Biochemist: The target is an anti-sigma factor antagonist from a Deltaproteobacteria bacterium, and the stretch used may be one domain of it. Target sequence: MKLEIRKEGDVGIVKPMEKRLDAFVAFEFKEKLLELIKGGTQNVILDLEKVEFVDSSGLGAMVSALKATSRNGNLVLCNVTDEVKSVLELTRLYRIFDIASDLQEAKRTIEAYKRGEKQLK
The binder is a 90-residue minibinder. Starting design: EEREIRLEVRGIPVTVFVFSWIQTRGGPHERYRLIILAEVRPPPGRRGIFVFEFDNVKEEDIEAKIKEVLNLLPRYPDRGKFIRVYDVPN

This is the structural model for those sequences.
């Protein structure tokens, strides 16, 4: 799958370049995310700008990332498209993910967590 | 812990993903967050996705919670065909 990863300080910014996070790509997506987090990147922003569809495998990969960051870091989603937003609302997964409108807000959210000004959900 | 359970409910394939982990903000006793994601795949072209979230779960209660969810899934496929099942219920 096509995936952009860059680091800004201790924050990893992950951007799937796939239109669909589905069973065809979800395993590789999960593995790349977990490799980043377990390799020491404690704070992750998942930029979903290109993603227009998720299935249960894609959602599962995102929950795996949330679990992996829960010990020592934070996961923030941003640029969530209308279709993916609908899935997160219908499943009520929006309750467990931090969702920012854009990348800059996601960075501010992570900084707030790091200063202890925001509590983990 | 992550677990994948594949089963059939009244002939309908169901895939269940179970995620459990220690909450970092517990009291003096360890407590777990438990997320269960169930995909129901009615024939053809439709998928129902259900999410169950439990907080403050005692370790000894995790398996009981999983069983509770698995017992709820049969109720879903027995009504009105899966063409009425939305991809993301709850």
């Amino acid at each position: 799958m096509k995936l952009e990863i860059r680091k800004e300080g201790d924050v990893g910014i992950v951007k799937p370049m796939e239109k669909r996070l589905d069973a065809f790509v979800a395993f590789e997506f999960k593995e790349k995310l977990l490799e980043l987090i377990k390799g020491g990147t404690q704070n992750v922003i998942l930029d979903l700008e290109k993603v227009e569809f998720v299935d249960s495998s894609g959602l599962g990969a995102m929950v795996s990332a949330l679990k992996a960051t829960s010990r020592n870091g934070n996961l923030v989603l941003c640029n969530v498209t209308d279709e993916v937003k609908s899935v997160l609302e219908l499943t009520r997964l929006y309750r467990i993910f931090d969702i920012a409108s854009d990348l800059q807000e996601a960075k501010r959210t992570i900084e707030a967590y790091k200063r202890g000004e925001k509590q983990l959900k | 812990e992550e677990r994948e359970i594949r089963l059939e409910v009244r002939g309908i394939p169901v895939t269940v993903f179970v995620f459990s982990w220690i909450q970092t903000r517990g009291g003096p006793h360890e407590r777990y967050r438990l997320i269960i994601l169930a995909e129901v795949r009615p024939p053809p072209g439709r998928r129902g996705i259900f999410v169950f979230e439990f907080d403050n779960v005692k370790e000894e209660d995790i398996e009981a919670k999983i069983k509770e969810v698995l017992n709820l899934l049969p109720r879903y496929p027995d009504r009105g065909k899966f063409i009425r099942v939305y991809d993301v219920p709850n």
Where does it sit on the target?

Structural biologist: Mostly on a helical face of the target: Lys30, then Ser56 to Lys67 with Ser70 and Arg71, then Leu90 to Ile96, with Lys121 in a loop at the edge. So the site mixes small residues, greasy ones and several positive charges. The binder covers it largely with four strands. In strand 1, Glu2 forms a salt bridge with the target's Lys30 and Lys67. In strand 2, Phe19 and Trp21 lie over Gly60 to Ser70. Strands 3 and 4 bring aliphatic side chains to Ser56, Leu59, Val63 and Leu93, and Glu39 hydrogen-bonds to Ser56. All of this is computed, the structures and the binding outcomes alike; nobody has measured how tightly any of these designs binds. Each mutant is compared with the running best, which at first is the starting design.

Biochemist: Take a triple mutant first: Ser20 to Gln, Trp21 to Phe and Arg25 to Gln. Does predicted binding rise?

Structural biologist: No, it is predicted to fall a long way, so the starting design stays. Trp21 packs against the target's Leu66, Lys67 and Ser70 and hydrogen-bonds to Ser70. Arg25 rests on Leu120, and Ser20 only grazes Lys67. The mutant gets no reliable pose, so its new contacts can't be read. Phe is smaller than Trp and can't make that hydrogen bond, which may contribute, but the three edits are not separated.

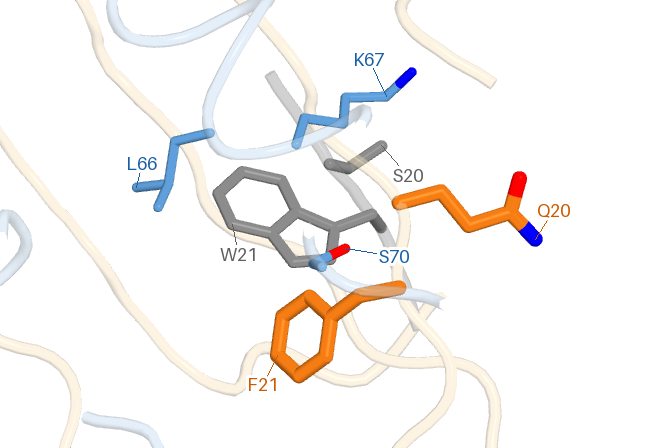
Close-up of Trp21 to Phe and Ser20 to Gln, with the old side chains gray, the new ones orange and the target's Leu66, Lys67 and Ser70 blue; the mutant is laid onto the earlier design's pose. Dashes in these pictures mark polar contacts in a single prediction; the text counts only contacts that most of the models share.

Biochemist: What happens to predicted affinity when Phe17 to Leu and Ile49 to Leu go in together?

Structural biologist: It rises, and both edits are carried forward. Residue 17, in strand 2, has only slight contact before and after. Residue 49, in strand 4, keeps Ser56 but trades Leu59 for Thr91. Elsewhere, the binder's Glu53 gains a salt bridge with Arg95 and Val85 settles against Thr91. Trp21 loses its hydrogen bond to Ser70, and Arg33 loses one to the backbone of Lys121. The new charge pairing may help outweigh those losses, though neither edit can be credited alone.

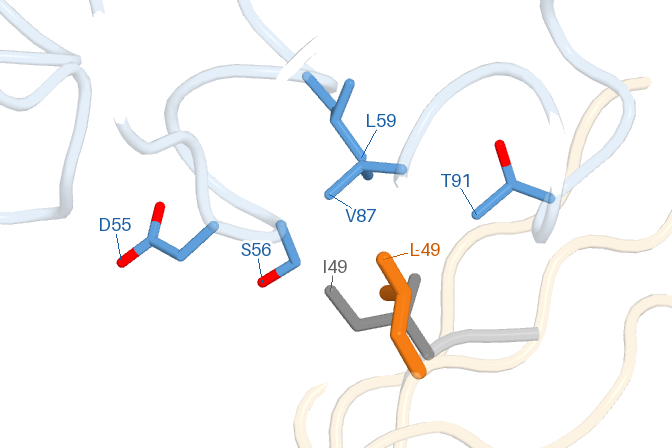
Close-up of Ile49 to Leu, with the target's Asp55, Ser56, Leu59, Val87 and Thr91.

Biochemist: True or false: Glu39 to Gln would boost the predicted affinity.

Structural biologist: False; the model has affinity dropping sharply, and the edit is not kept. Glu39, in strand 3, packs on the target's Ser56 and hydrogen-bonds to it, with the like-charged Asp55 close by. Gln is about the same size, can also hydrogen-bond, and would remove the clash of charges. The contacts therefore don't explain the loss, and the mutant has no dependable pose to examine.

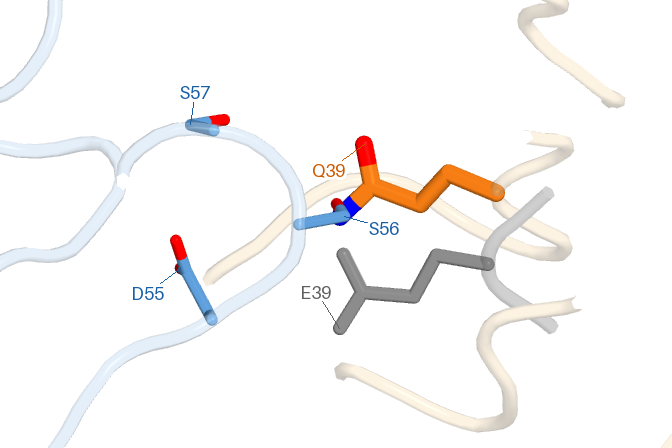
Close-up of Glu39 to Gln, with the target's Asp55, Ser56 and Ser57.

Biochemist: Does Phe82 to Asn impair predicted binding?

Structural biologist: Yes, severely, and the running best is unchanged. Phe82 sits in a binder loop and packs on the target's Val87 and Leu90, both greasy. Asn is smaller and polar, so it probably makes a poor partner for them. Again the model settles on no clear pose for the mutant.

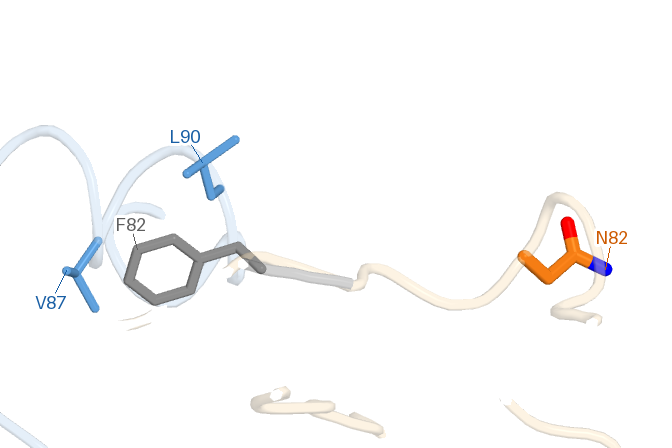
Close-up of Phe82 to Asn, with the target's Val87 and Leu90; the mutant is laid onto the earlier design's pose.

Biochemist: Is the mutant with Glu1 to Pro and Ser20 to Leu expected to bind worse?

Structural biologist: Yes, much worse, so neither edit is kept. Both residues lie in strands and do little more than brush the target's Lys67. Such light contacts don't account for so large a predicted drop. The mutant's pose is too uncertain to help, and the two edits can't be told apart.

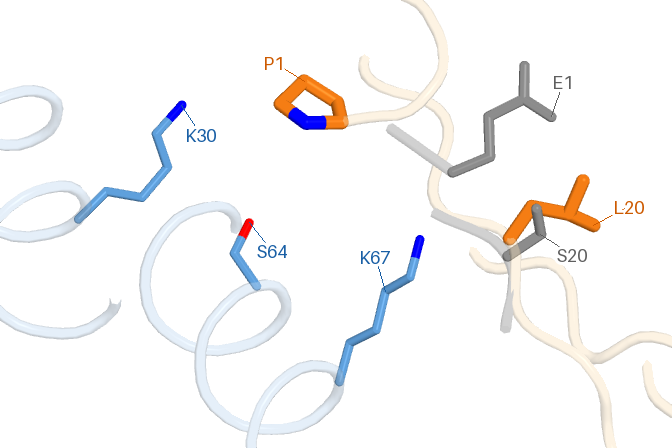
Close-up of Ser20 to Leu and Glu1 to Pro, with the target's Lys30, Ser64 and Lys67.

Biochemist: Next is Glu53 to Leu. Does predicted binding rise?

Structural biologist: Yes, it rises, and Leu53 joins the running best. Glu53, in strand 4, has a salt bridge with the target's Arg95 and packs on Ile96. Leu53 gives up the salt bridge and keeps Ile96, while the binder's Ile35 loses its own contact there. A greasy side chain probably suits Ile96 better than a charged one, enough to repay the lost pairing.

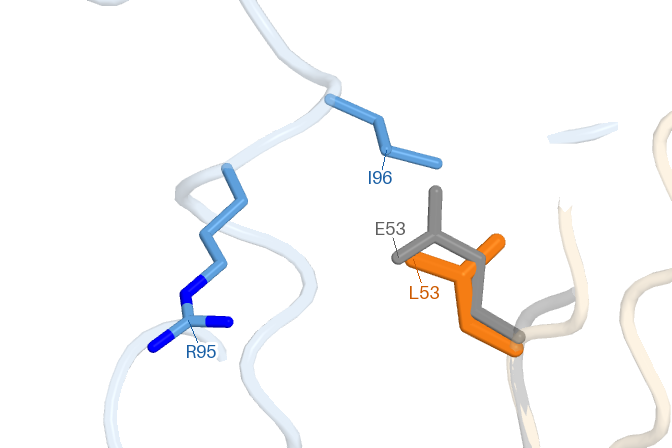
Close-up of Glu53 to Leu, with the target's Arg95 and Ile96.

Biochemist: What happens to predicted affinity with Ile35 to Val?

Structural biologist: It goes up, and Val35 is carried forward. The residue is in strand 3 and packs on the target's Val63 both before and after. Val is slightly smaller but just as greasy, so that contact survives. The one listed gain is away from the edit, a salt bridge between the binder's Arg47 and Asp55. That may help, but the local contacts don't show why Val is preferred.

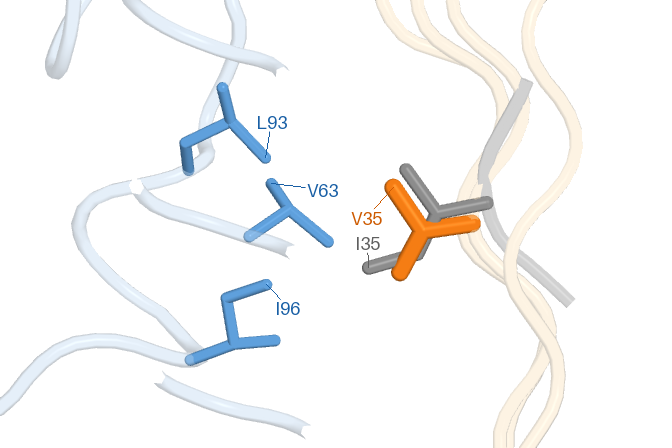
Close-up of Ile35 to Val, with the target's Val63, Leu93 and Ile96.

Biochemist: True or false: Glu1 to Met, Leu17 to Phe and Leu70 to Arg together would boost predicted affinity. The second edit puts back the starting residue.

Structural biologist: True, it is predicted to go up, and all three become part of the running best. Residue 1 still only grazes Lys67, and residue 17 goes from light contact with Ser56 and Gly60 to light contact with Ser56. Residue 70 is in the binder's helix 1, with no steady contact in either form. Trp21 regains packing on Ser70, while Leu53 loses Ile96. These small changes don't explain the gain, and no single edit can claim it.

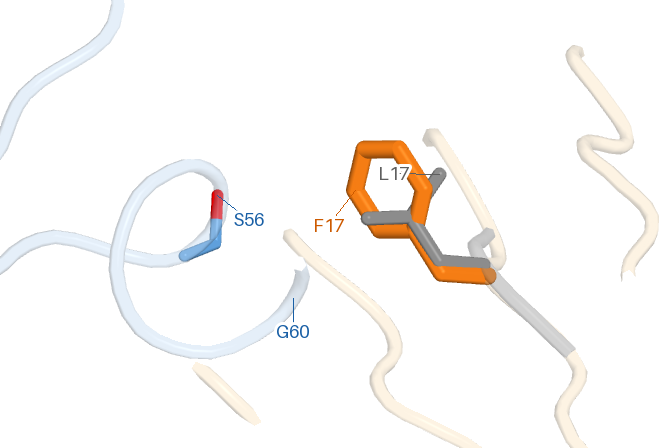
Close-up of Leu17 to Phe, with the target's Ser56 and Gly60.

Biochemist: Does the combination of His29 to Glu, Leu37 to Ile and Ala64 to Glu impair predicted binding?

Structural biologist: Yes, it is predicted to weaken, so the running best stands. Residues 29 and 64 have no steady target contact in either form. Residue 37, in strand 3, keeps Leu59 and adds Ser56. The whole pose shifts, however. Glu2 leaves Lys30 and Ser64 for Arg71, Glu4 takes over both of its former partners, and Phe19 loses Gly60. Two added negative charges might favor a different placement on this positively charged site, but the trial doesn't isolate them.

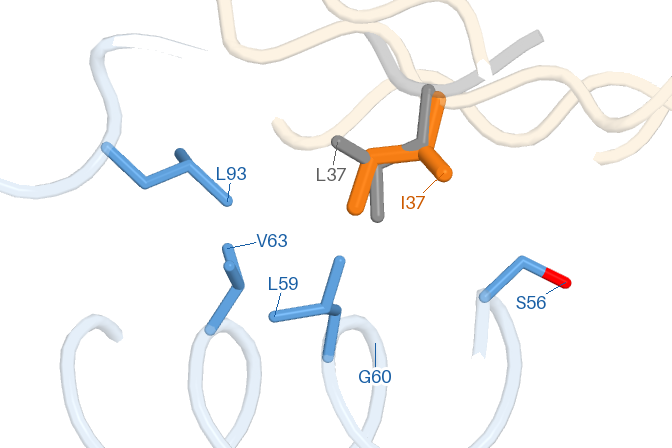
Close-up of Leu37 to Ile, with the target's Ser56, Leu59, Gly60, Val63 and Leu93.

Biochemist: Is the mutant with Glu2 to Gly and Leu53 to Phe expected to bind worse?

Structural biologist: Yes, far worse, and neither edit is kept. Glu2 pairs with the target's Lys30 and hydrogen-bonds to Ser64, whereas Gly2 merely touches Lys67. Phe53 keeps Leu53's packing on Arg92 and adds Leu93. Asp87 gains a salt bridge with Arg92 and the backbone of Ser20 a hydrogen bond to Lys67, but Val35 loses Val63 and Val51 loses Leu93. Gly has no side chain to pair with Lys30, a likely part of the cost, though Phe53 may share it.

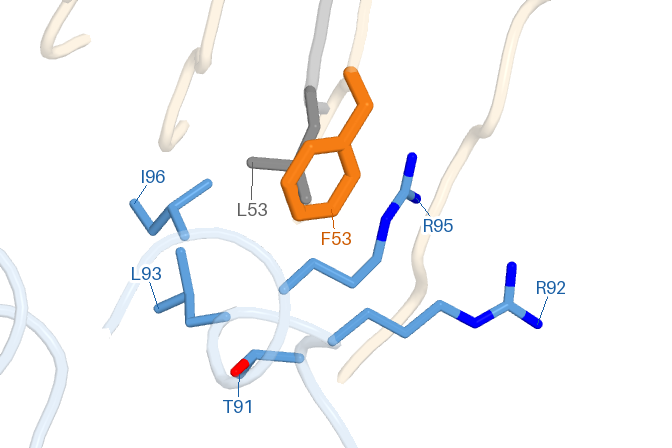
Close-up of Leu53 to Phe, with the target's Thr91, Arg92, Leu93, Arg95 and Ile96.

Biochemist: Now Trp21 to Gln with Val51 to Gln. Does predicted binding rise?

Structural biologist: No, it is predicted to fall steeply, and the running best stays. Trp21 packs on the target's Val63, Leu66, Lys67 and Ser70, and Val51, in strand 4, packs on Thr91 and Leu93. Gln is polar and probably a poor replacement at such greasy contacts. With no trustworthy pose, the damage can't be divided between the two edits.

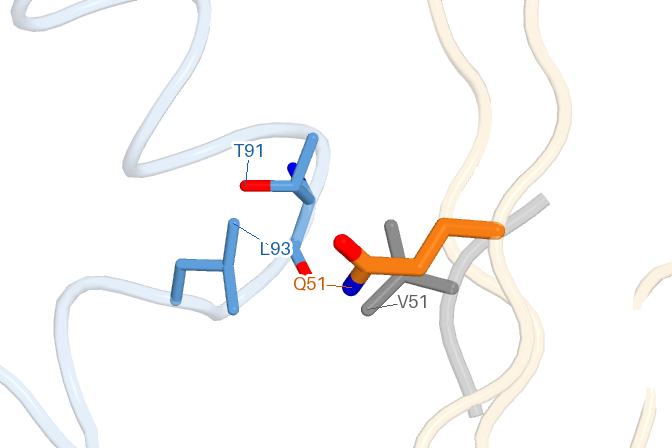
Close-up of Val51 to Gln, with the target's Thr91 and Leu93; the mutant is laid onto the earlier design's pose.

Biochemist: What happens to predicted affinity with Val18 to Ile alone?

Structural biologist: It falls heavily, so Val18 stays. Val18 is in strand 2 with no steady target contact, and Ile18 just reaches Lys67. Yet the pose moves: Glu2 loses Lys30 and Ser64, Glu4 picks up Lys30, and Phe19 loses Gly60 while Phe17 gains Val63 and Ser64. Ile is slightly larger than Val, and that extra bulk may not fit the original placement.

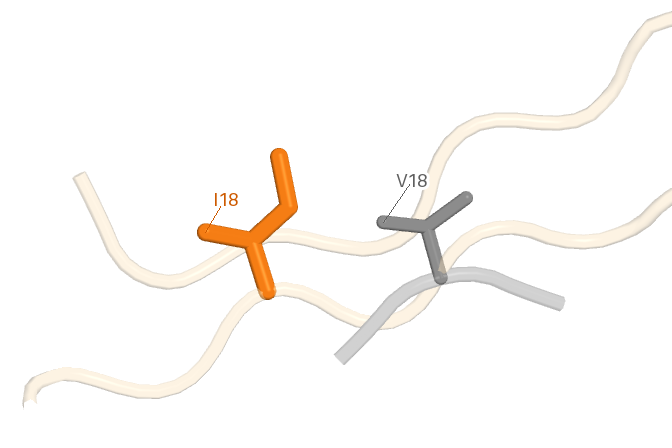
Close-up of Val18 to Ile, with the old binder laid onto the new pose; no target residue is close enough to be drawn.

Biochemist: True or false: Leu37 to Ile, this time by itself, would boost predicted affinity.

Structural biologist: False; it is predicted to stay about level, and Leu37 is kept. Ile37 holds Leu59 and adds Ser56, and Phe17 also gains Ser56. Against that, Trp21 loses Ser70 and Glu39 comes close to the like-charged Asp55. The two side chains are equally greasy and the same size, which fits an even result. It also suggests that the earlier loss alongside His29 to Glu and Ala64 to Glu doesn't come from this edit alone.

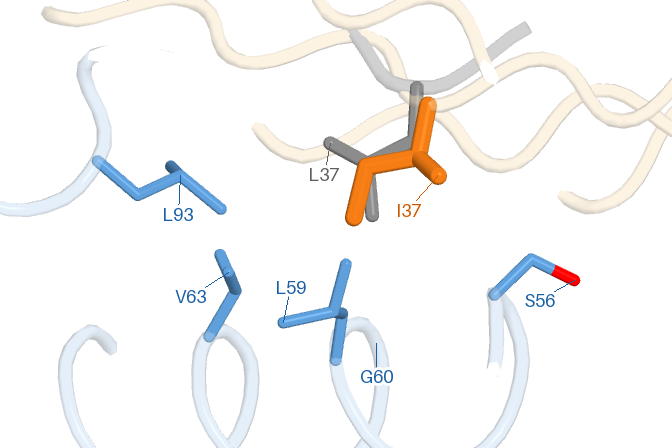
Close-up of Leu37 to Ile, with the target's Ser56, Leu59, Gly60, Val63 and Leu93.

Biochemist: Does Val9 to Ile impair predicted binding?

Structural biologist: Yes, strongly, and it is not kept. Residue 9 is in strand 1 and has no steady contact with the target as Val or Ile. The pose shifts all the same, costing Glu2 its links to Lys30 and Ser64 and Phe19 its contact with Gly60. As at position 18, a little extra bulk may disturb the binder's placement, but the contacts can't confirm it.

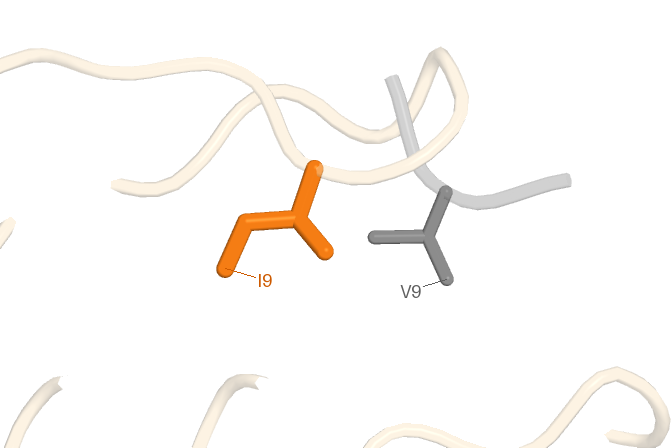
Close-up of Val9 to Ile, with the old binder laid onto the new pose; no target residue is close enough to be drawn.

Biochemist: Is the mutant with Arg25 to Ala and Ile83 to Leu expected to bind worse?

Structural biologist: Yes, much worse, so both loop residues stay as they are. Arg25 only brushes the target's Arg71, and Ala25 touches nothing steadily. Ile83 packs on Leu90 and Thr91, which Leu83 scarcely reaches. The pose shifts too, with Glu2 and Phe19 losing their usual partners and Arg6 landing near the like-charged Lys30. The weakened packing at 83 may matter, but the edits come as a pair.

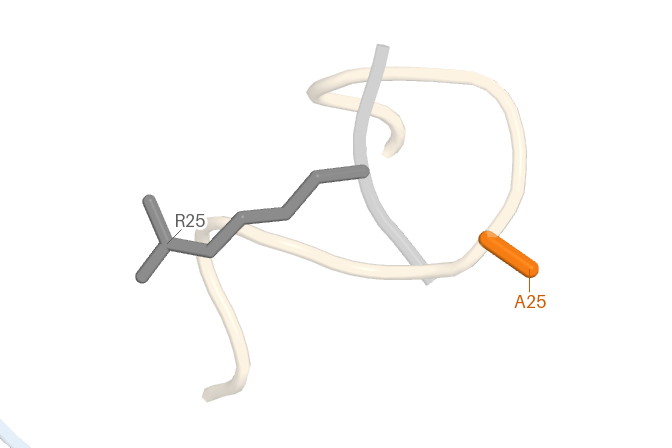
Close-up of Arg25 to Ala, with the old binder laid onto the new pose; no target residue is close enough to be drawn.

Biochemist: Consider Glu30 to Pro, Leu37 to Ile and Arg47 to Lys together. Does predicted binding rise?

Structural biologist: No, a large drop is predicted, and nothing is carried forward. Residue 30 is in a loop without steady contact, Ile37 again adds Ser56, and Lys47 lightly touches Asp55 where Arg47 has no steady contact. In the shifted pose Glu4 replaces Glu2 at Lys30 and Ser64, and Phe17 rather than Phe19 packs on Gly60. Since Leu37 to Ile is neutral alone, the cost more likely involves the other two edits, perhaps the rigid Pro.

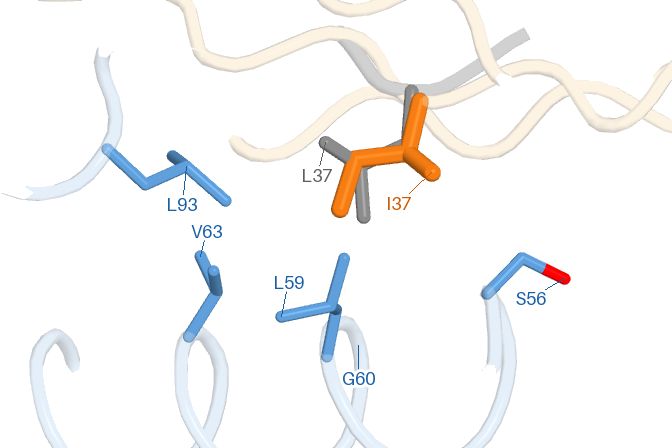
Close-up of Leu37 to Ile, with the target's Ser56, Leu59, Gly60, Val63 and Leu93.

Biochemist: What happens to predicted affinity with Ile22 to Pro, Val40 to Ala and Asn71 to Arg?

Structural biologist: It falls sharply, and the running best holds. None of the three positions has steady target contact before or after. The pose shifts once more: Glu2 gives up Lys30 and Ser64, and Phe19 gives up Gly60. Pro fits poorly inside a strand, so Ile22 to Pro is a plausible contributor, but the edits are not separated.

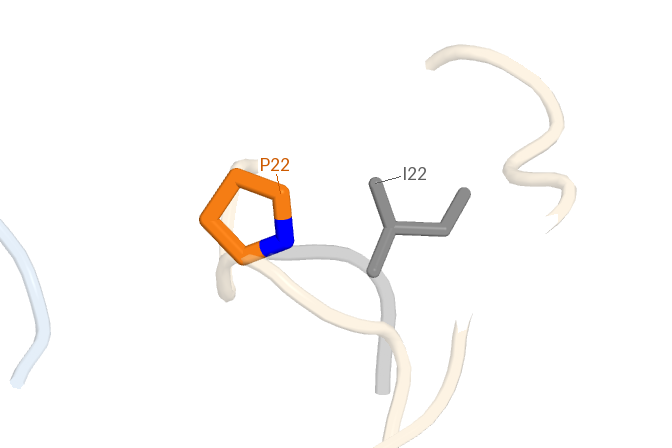
Close-up of Ile22 to Pro, with the old binder laid onto the new pose; no target residue is close enough to be drawn.

Biochemist: True or false: Glu39 to Leu would boost predicted affinity.

Structural biologist: False; it is predicted to go down, though less drastically than with Gln there. Glu39 stays. Leu39 loses the hydrogen bond to Ser56 and barely meets that residue. New packing by Gln23 on Ser70 and Leu120, and by Arg25 on Gly73, doesn't make up for it. Leu can't hydrogen-bond, but Gln can, so that bond alone doesn't explain both results. Both edits remove the negative charge, and the contacts don't show why it helps.

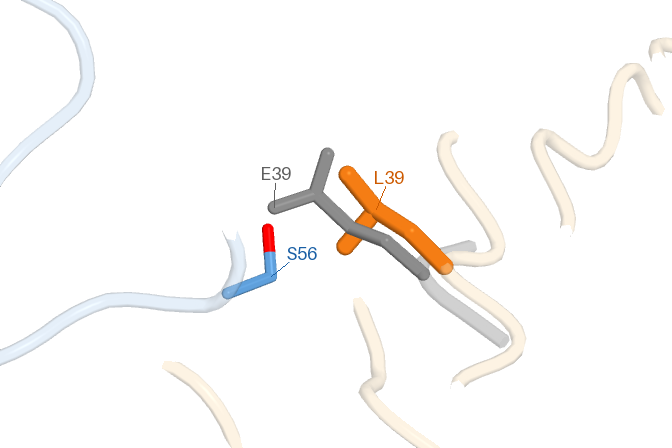
Close-up of Glu39 to Leu, with the target's Ser56.

Biochemist: That completes the trials. Which design is best overall?

Structural biologist: The one carrying Glu1 to Met, Ile35 to Val, Ile49 to Leu, Glu53 to Leu and Leu70 to Arg, with Phe17 back as it began. It is predicted to bind far better than the start. Final design: MEREIRLEVRGIPVTVFVFSWIQTRGGPHERYRLVILAEVRPPPGRRGLFVFLFDNVKEEDIEAKIKEVRNLLPRYPDRGKFIRVYDVPN

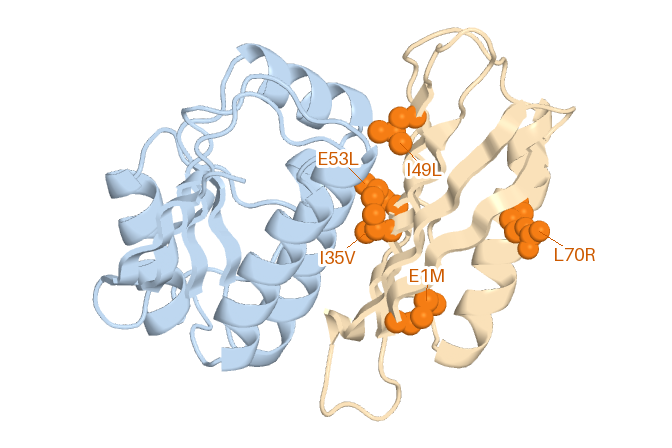
The whole final complex, with the target pale blue, the binder pale orange and the side chains that differ from the start shown as orange spheres.

Biochemist: So what does this target want from a binder?

Structural biologist: The predictions favor an acid at position 2, facing Lys30 and Ser64, and Glu at 39 beside Ser56, where both Gln and Leu do worse. They favor large aromatics in strand 2: Phe19 over Gly60, Val63 and Ser64, and Trp21 over Val63 to Ser70. Phe19 is never edited, and Trp21 changes only in company, so the case for each is indirect.

Biochemist: And the greasy positions?

Structural biologist: Val35 meets Val63, and Leu37 meets Leu59, where Ile serves equally well. Val51 covers Thr91 and Leu93, and Ile83 covers Leu90 and Thr91. Leu is favored over Glu at 53, near Arg92 and Ile96, and Phe82 over Asn in its loop.

Biochemist: What should a designer avoid?

Structural biologist: Polar replacements at the greasy contacts, and the loss of acid at 2 or 39. The predictions also warn against adding bulk at Val9 or Val18, which hardly touch the target: even one step up to Ile shifts the pose and breaks the contacts of Glu2 and Phe19. Pro appears only in mutants predicted to do far worse, always with other edits, so caution there is sensible but unproven.